Biochemist: The target is a four-helix bundle copper-binding protein from Algoriphagus: MTSLTPLKSDLCNALEQCIKDVQLLISTIKHGSDMKEFIAVAEHCLEACMACLDACESGRFDRGIMMADSAEACALCADQCESLDLPESRKCLASCKICLEELFHLLA

The starting binder is a nanobody, numbered sequentially along its chain: QVQLVESGGGLVQAEGSLRLSCLVSGDTSLAVALGWYRQAPGKQREFVARIYRSGYLLYADSVRGRFTISKDNSKKTLYLQMGSLQPEDTAVYYCRLQSPYDYWGQGTQVTVSS

Predicted complex (target, then binder):
């Protein structure tokens, strides 16, 4: 049994923070017009990060595909955040980039 | 190893059209995106268009509505269909594969004459 649970890896921490920041951003912009496409991307990022966090916390990483899917979601969300000029989008951008870097490091 | 080879560049008149191709070889199972970037003389390389592994498309504002990115998985080829070309589109165009290992092609020159 190879376990990352005692360390509570940097990936798990990055995913937790990314989830919080994306949730806050969604709540901030849900009242704005023309935000439907952005919210759909952000919700996709949440779903991917939550699935990846569950695997991270249980110590179970099936295949690199789940991590690549999560990295894609983080990269896409970060690109969307760059188009917004909000404090919440800047936080979300930073968190998504950290997740992407951690996922790429583990996939390498 | 992944290898990217661009083709289809050339000289074209303003308002003309051109299609770039990028042949992708090697293992791309961990790729998150494929895209096009360009660099004009004396300028920094800039993003043009990107297609994510999920199929989501992103375009730079300067090319939205004129350029179309697509891929053909059976031919392992990324395309950039460029329409309504202007002299400002003159640049070397690069194919990029974004993965844990960042890959770039050698580039193909596009020159748009007035």
């Amino acid at each position: 049994m190879t376990s990352l649970t005692p360390l509570k890896s940097d990936l798990c921490n990055a995913l937790e923070q990314c989830i919080k920041d994306v949730q806050l951003l969604i709540s901030t912009i849900k009242h704005g017009s023309d935000m439907k496409e952005f919210i759909a991307v952000a919700e996709h990022c949440l779903e991917a990060c939550m699935a990846c966090l569950d695997a991270c916390e249980s110590g179970r990483f099936d295949r690199g595909i789940m991590m690549a899917d999560s990295a894609e979601a983080c990269a896409l969300c970060a690109d969307q955040c760059e188009s917004l000029d909000l404090p919440e989008s800047r936080k979300c951008l930073a968190s998504c980039k950290i997740c992407l870097e951690e996922l790429f490091h583990l996939l390498a | 190893q992944v290898q990217l080879v661009e083709s289809g560049g050339g000289l074209v008149q303003a308002e003309g059209s051109l299609r770039l191709s990028c042949l992708v070889s090697g293992d791309t199972s961990l790729a998150v995106a494929l895209g096009w970037y360009r660099q004009a003389p004396g300028k920094q390389r800039e993003f043009v268009a990107r297609i994510y592994r999920s199929g989501y498309l992103l375009y730079a504002d300067s090319v939205r509505g004129r350029f179309t990115i697509s891929k053909d998985n059976s031919k392992k080829t990324l395309y950039l269909q460029m329409g309504s070309l202007q002299p400002e589109d003159t640049a070397v165009y690069y194919c990029r594969l974004q993965s844990p290992y960042d890959y770039w092609g050698q580039g193909t020159q596009v020159t748009v004459s007035s």

How does it sit?

Structural biologist: Mostly against the target's helices. Its CDR2 faces an acidic stretch, including Asp69, Glu72 and Asp79, while CDR1 and CDR3 cover a hydrophobic patch around the target's Phe104 and Leu107. Every structure and change in binding here is computed, not measured.

Biochemist: Should I expect L30W to leave binding intact, or change it?

Structural biologist: Change it, much for the worse, by prediction. Leu30 in CDR1 rests on the target's Leu107. Tryptophan is also hydrophobic but bulkier, and this design has no reliable pose, so the cause is unclear.

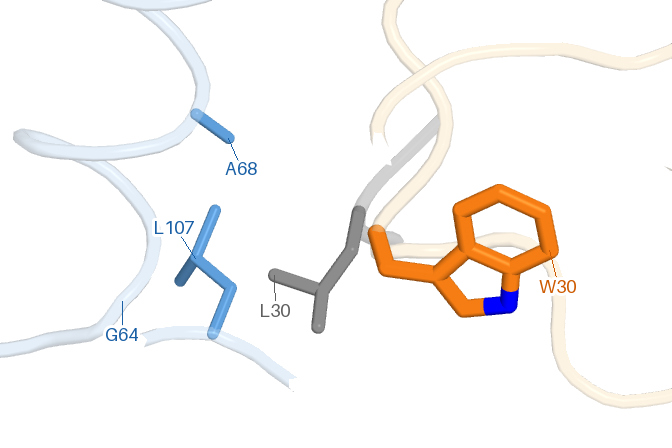
L30W laid onto the starting pose, with the old side chain gray, the new one orange, and target residues Gly64, Ala68 and Leu107 blue. These views use one predicted model apiece and draw its polar contacts as dashes; the text follows the consensus of the predictions, so the two can differ.

Biochemist: Are L30W, V32I and S54I together harmful or helpful?

Structural biologist: Very harmful, the prediction says. Originally, Val32 in CDR1 touches the target's Ala71, Glu72 and Phe104, and Ser54 in CDR2 hydrogen-bonds to Glu72. The new placement is uncertain, and no single substitution can be blamed.

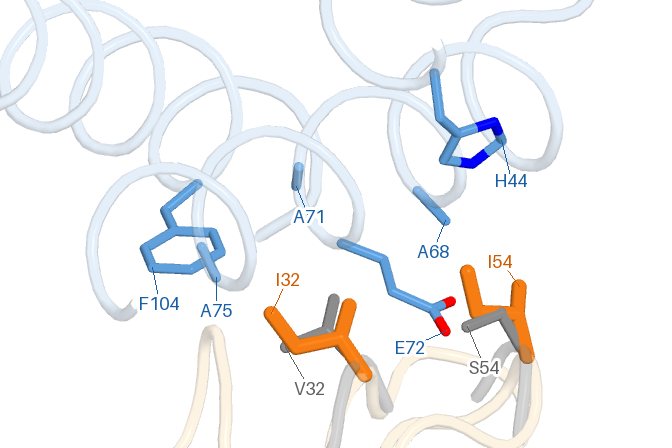
V32I and S54I with target residues Ala71, Glu72 and Phe104.

Biochemist: What happens to affinity when V32R is introduced?

Structural biologist: Predicted affinity falls sharply, with no dependable pose. Arginine could in principle pair with the target's Glu72, but a long, charged chain probably fits poorly where valine lies against Ala71 and Phe104. We keep the starting design.

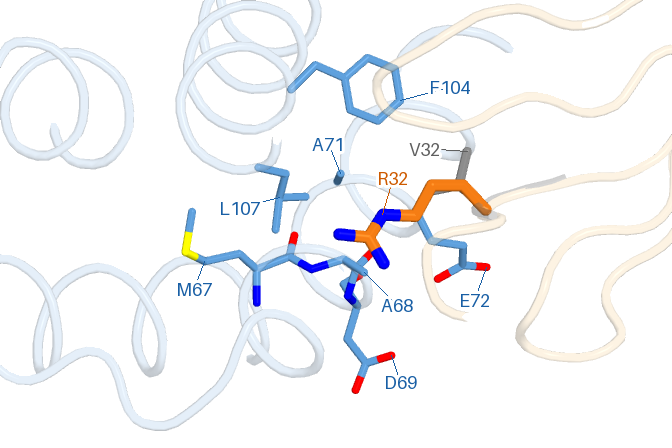
V32R laid onto the starting pose, with target residues Ala71, Glu72 and Phe104.

Biochemist: Where does S99K land relative to the best design so far?

Structural biologist: Far below it in predicted binding. Ser99 in CDR3 only grazes the target's Phe104, so little contact is at stake. Lysine may put charge too near that ring, but no trustworthy pose emerges to show it.

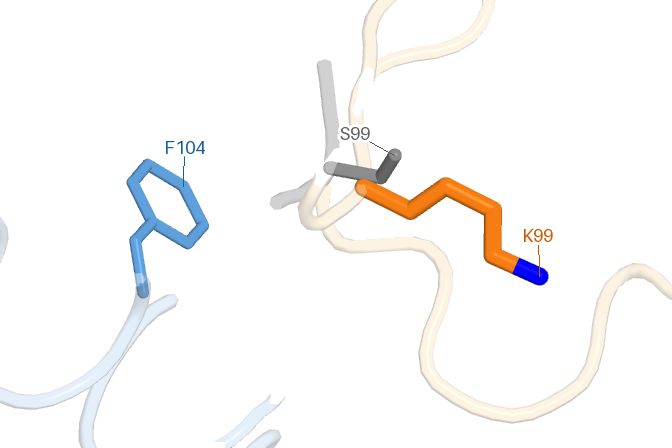
S99K beside the target's Phe104.

Biochemist: A colleague thinks L30F, V32H and S54G together weaken binding. Is that true?

Structural biologist: The prediction agrees, by a wide margin. Rings replace the aliphatic side chains facing the target's Leu107 and Phe104, and glycine removes the hydroxyl beside Glu72. The binder's position becomes doubtful, and the effects cannot be separated.

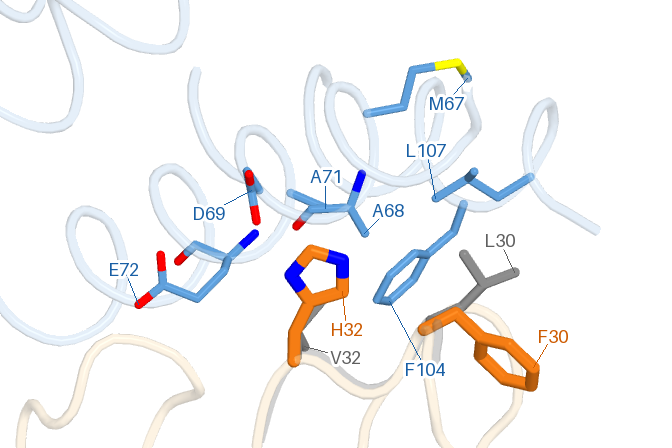
V32H and L30F laid onto the starting pose, with target residues Ala71, Phe104 and Leu107.

Biochemist: Should Y52V be considered a downgrade?

Structural biologist: Yes, a large predicted downgrade, with no settled pose. Tyr52 in CDR2 lies across the target's Glu72, Ala75 and Leu76 and hydrogen-bonds to Asp79. Valine lacks both the reach and the hydroxyl, which plausibly explains the loss.

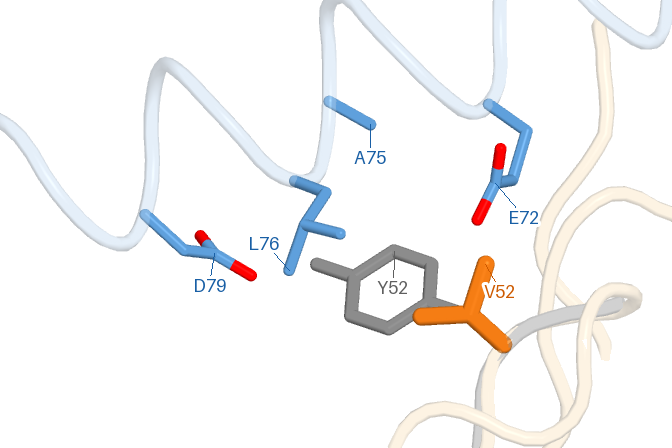
Y52V laid onto the starting pose, with target residues Glu72, Ala75, Leu76 and Asp79.

Biochemist: Would V32Y leave binding intact?

Structural biologist: No, modelled binding is far worse, and the docking is uncertain. The space valine occupies between the target's Ala71, Glu72 and Phe104 may be too tight for an aromatic ring.

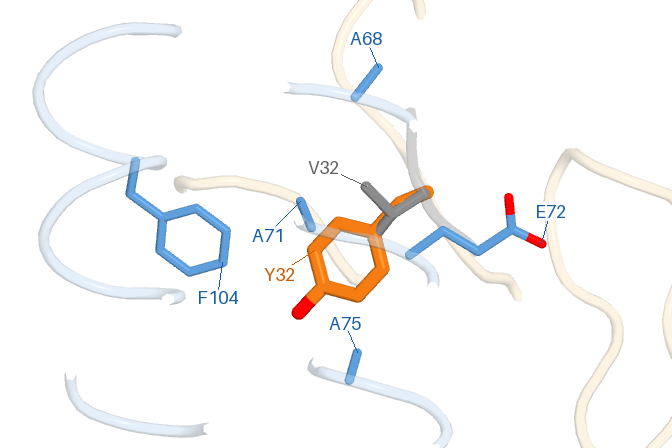
V32Y with target residues Ala71, Glu72 and Phe104.

Biochemist: Is S54T harmful or helpful?

Structural biologist: Markedly harmful, as computed. Threonine retains a hydroxyl that could bond to the target's Glu72, yet no convincing pose results. The contacts don't explain this; the starting interface may simply be easy to unsettle.

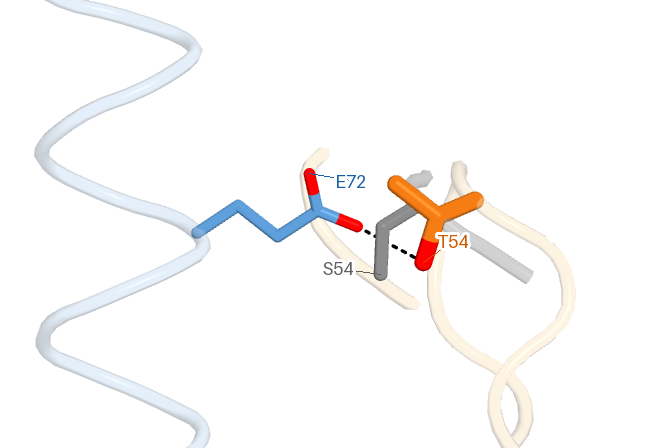
S54T beside the target's Glu72.

Biochemist: What happens to affinity with L30S, S54D and P100V?

Structural biologist: It is expected to fall steeply. Serine offers the target's Leu107 less hydrophobic surface, aspartate brings like charge toward Glu72, and CDR3 loses the rigid proline lying against Phe104, Leu107 and Ala108. Any could contribute, and the new arrangement is unresolved.

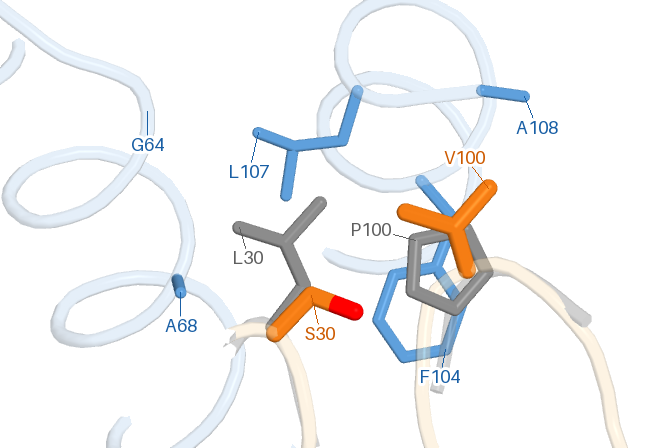
P100V and L30S laid onto the starting pose, with target residues Phe104, Leu107 and Ala108.

Biochemist: Where does a design with R50L, Y52R and Y56K land?

Structural biologist: Far below the start in the predictions, without a credible pose. In CDR2 it gives up Arg50's salt bridge to the target's Asp79, Tyr52's contacts, and Tyr56, which hydrogen-bonds to Glu37 and touches Val41 and Leu76. Positive charge elsewhere apparently doesn't compensate, though the individual costs are unknown.

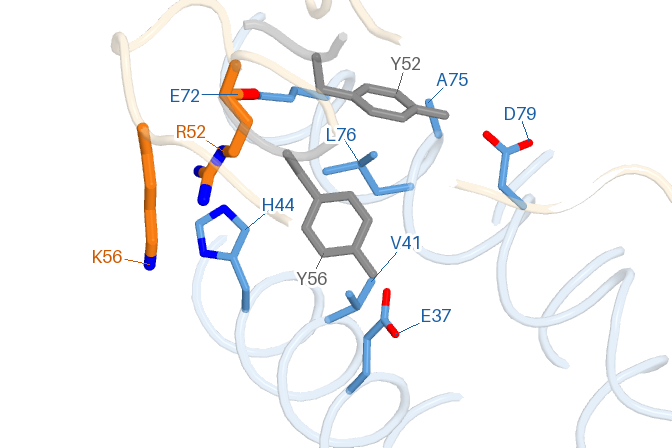
Y52R and Y56K with target residues Glu37, Val41, Leu76 and Asp79.

Biochemist: Is my colleague right that R53K binds more poorly?

Structural biologist: Yes, predicted binding is weaker, and the pose is in doubt. Arg53 in CDR2 forms a salt bridge with the target's Asp69 and leans on Ala68 and Glu72. Lysine keeps the charge, so arginine's reach and flat guanidinium group probably matter. The start remains the best design so far.

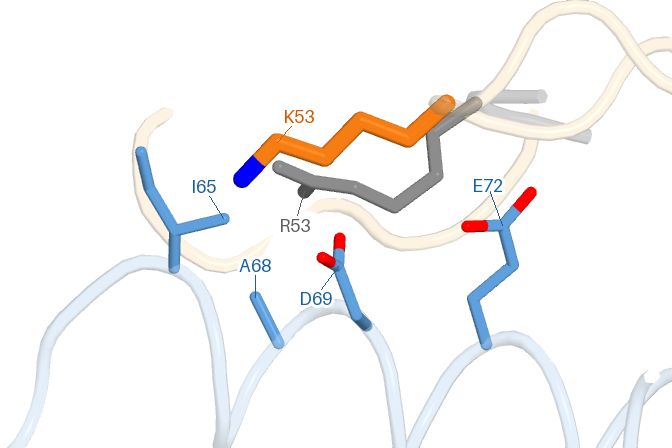
R53K with target residues Ala68, Asp69 and Glu72.

Biochemist: Is combining L30W, V32I and Q98W a downgrade?

Structural biologist: No, a predicted upgrade, and it becomes the best design so far. In CDR3, Gln98 hardly reaches the target's Ala75 and Leu100, whereas Trp98 presses against both and against Phe104. Trp30 adds the target's Gly64 and Ile65 to Leu107, Ile32 keeps valine's partners, and Arg53 loses touch with Ala68. Both CDR1 substitutions fared badly alongside S54I, so Trp98 may supply an anchor they need, but it isn't tested alone.

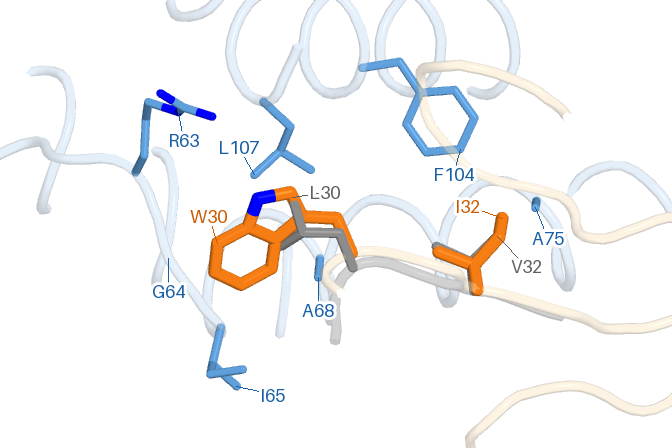
V32I and L30W with target residues Gly64, Ile65, Phe104 and Leu107.

Biochemist: On that design, should I expect W30Y to change binding?

Structural biologist: Yes, for the better, by prediction, so it carries forward. Tyrosine meets the same target residues, Gly64, Ile65 and Leu107. Its smaller ring may fit more comfortably, though the contacts alone don't account for the gain.

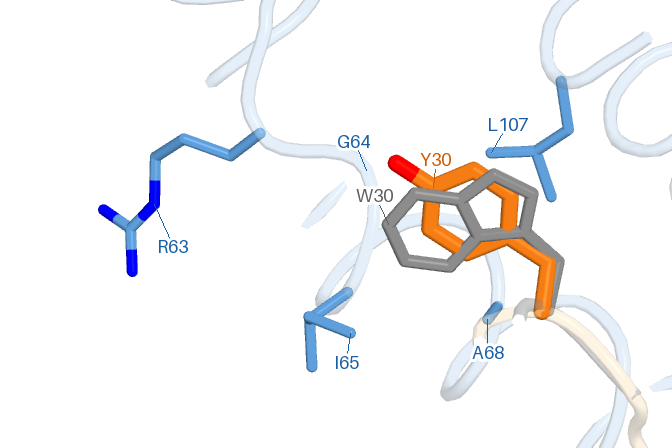
W30Y with target residues Gly64, Ile65 and Leu107.

Biochemist: Is R53H harmful or helpful?

Structural biologist: Very harmful in the prediction, leaving no clear pose. Histidine is shorter and mostly neutral, so it is unlikely to preserve the salt bridge to the target's Asp69 or the packing against Glu72. As with lysine, this suggests a need for arginine itself, and Arg53 stays.

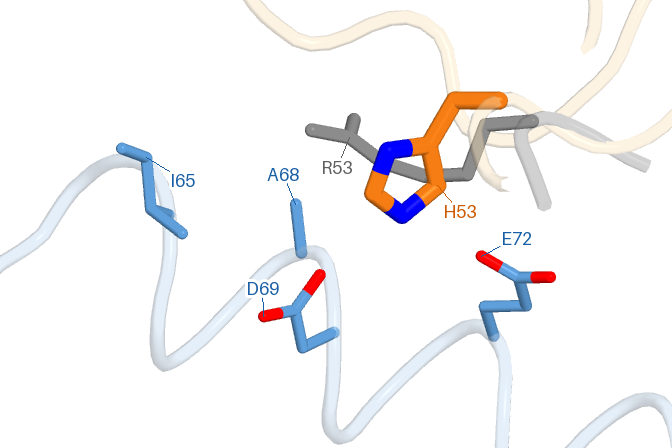
R53H with target residues Asp69 and Glu72.

Biochemist: What happens to affinity when S54I goes into the best design so far?

Structural biologist: Computed affinity rises, and we keep the substitution. Isoleucine trades serine's side-chain hydrogen bond to the target's Glu72 for packing against it, while the backbone hydrogen bond survives. Arg53 also gains a backbone hydrogen bond to Glu72, and Tyr30 now reaches Ala68. Since S54T and an earlier combination containing S54I did poorly on the starting design, the benefit probably depends on the surrounding interface.

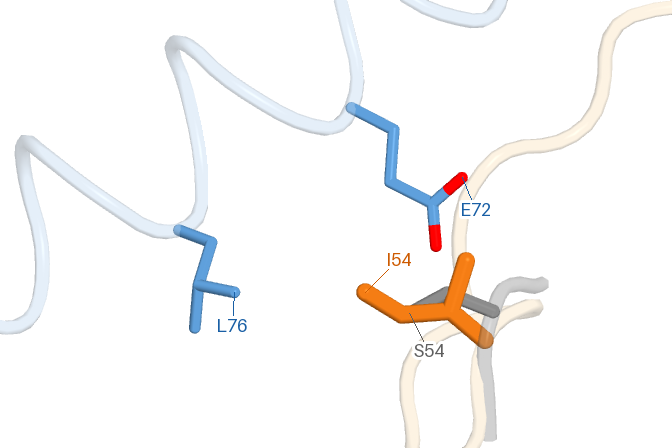
S54I with target residues Glu72 and Leu76.

Biochemist: Where does the reversion I32V land relative to that design?

Structural biologist: Below it in predicted binding, so Ile32 stays. Both side chains touch the target's Ala71, Glu72 and Phe104. Isoleucine's extra carbon presumably fills the space better, without the bulk of tyrosine or arginine.

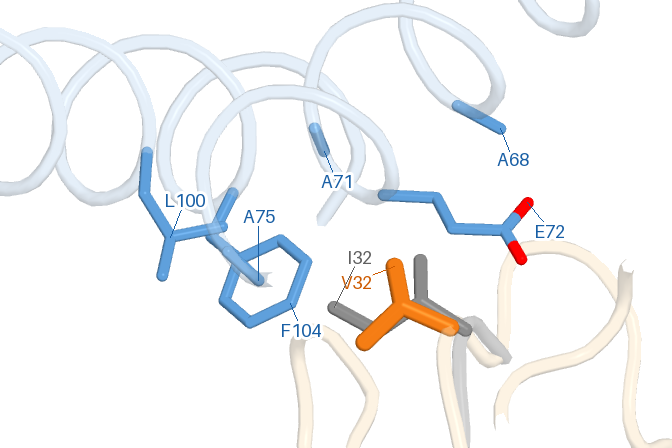
I32V with target residues Ala71, Glu72 and Phe104.

Biochemist: Which design is best overall?

Structural biologist: The one carrying L30Y, V32I, S54I and Q98W. Its predicted binding is far better than the start's, and its interface is modelled with confidence.

Its sequence is: QVQLVESGGGLVQAEGSLRLSCLVSGDTSYAIALGWYRQAPGKQREFVARIYRIGYLLYADSVRGRFTISKDNSKKTLYLQMGSLQPEDTAVYYCRLWSPYDYWGQGTQVTVSS

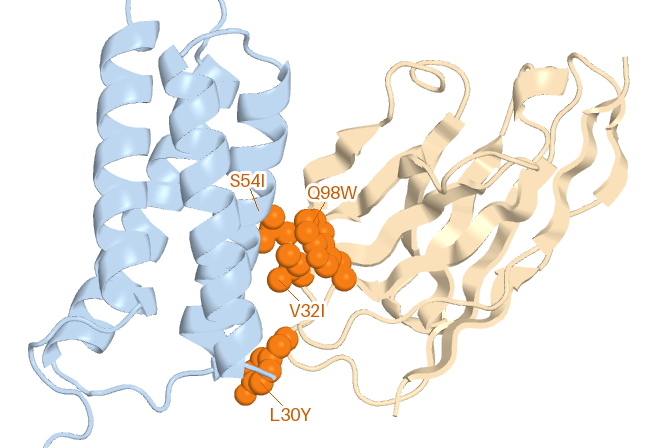
The final complex, with the target pale blue, the binder pale orange, and side chains that differ from the start as orange spheres.

Biochemist: What does this target want from a binder?

Structural biologist: The predictions favor well-fitted nonpolar side chains on its hydrophobic patch: Tyr30 over the target's Gly64, Ile65, Ala68 and Leu107, Ile32 against Ala71 and Phe104, Trp98 on Ala75, Leu100 and Phe104, and Pro100 toward Leu107 and Ala108.

For the acidic stretch, they favor Arg53 pairing with the target's Asp69 and Glu72, Arg50 and Tyr52 engaging Asp79, and Tyr56 hydrogen-bonding to Glu37 and Gln80 while covering Leu76. With the other substitutions in place, Ile54 packs usefully against Glu72. Of these, the binder's Arg50, Tyr56, Trp98 and Pro100 are never varied alone, so their individual importance is less certain.

The predictions argue against replacing Arg53, shrinking Tyr52, putting arginine or tyrosine at binder position 32, or putting lysine at 99. They also warn against discarding a substitution after one setting, since Trp30 and Ile54 each appear in both weaker and stronger modelled complexes.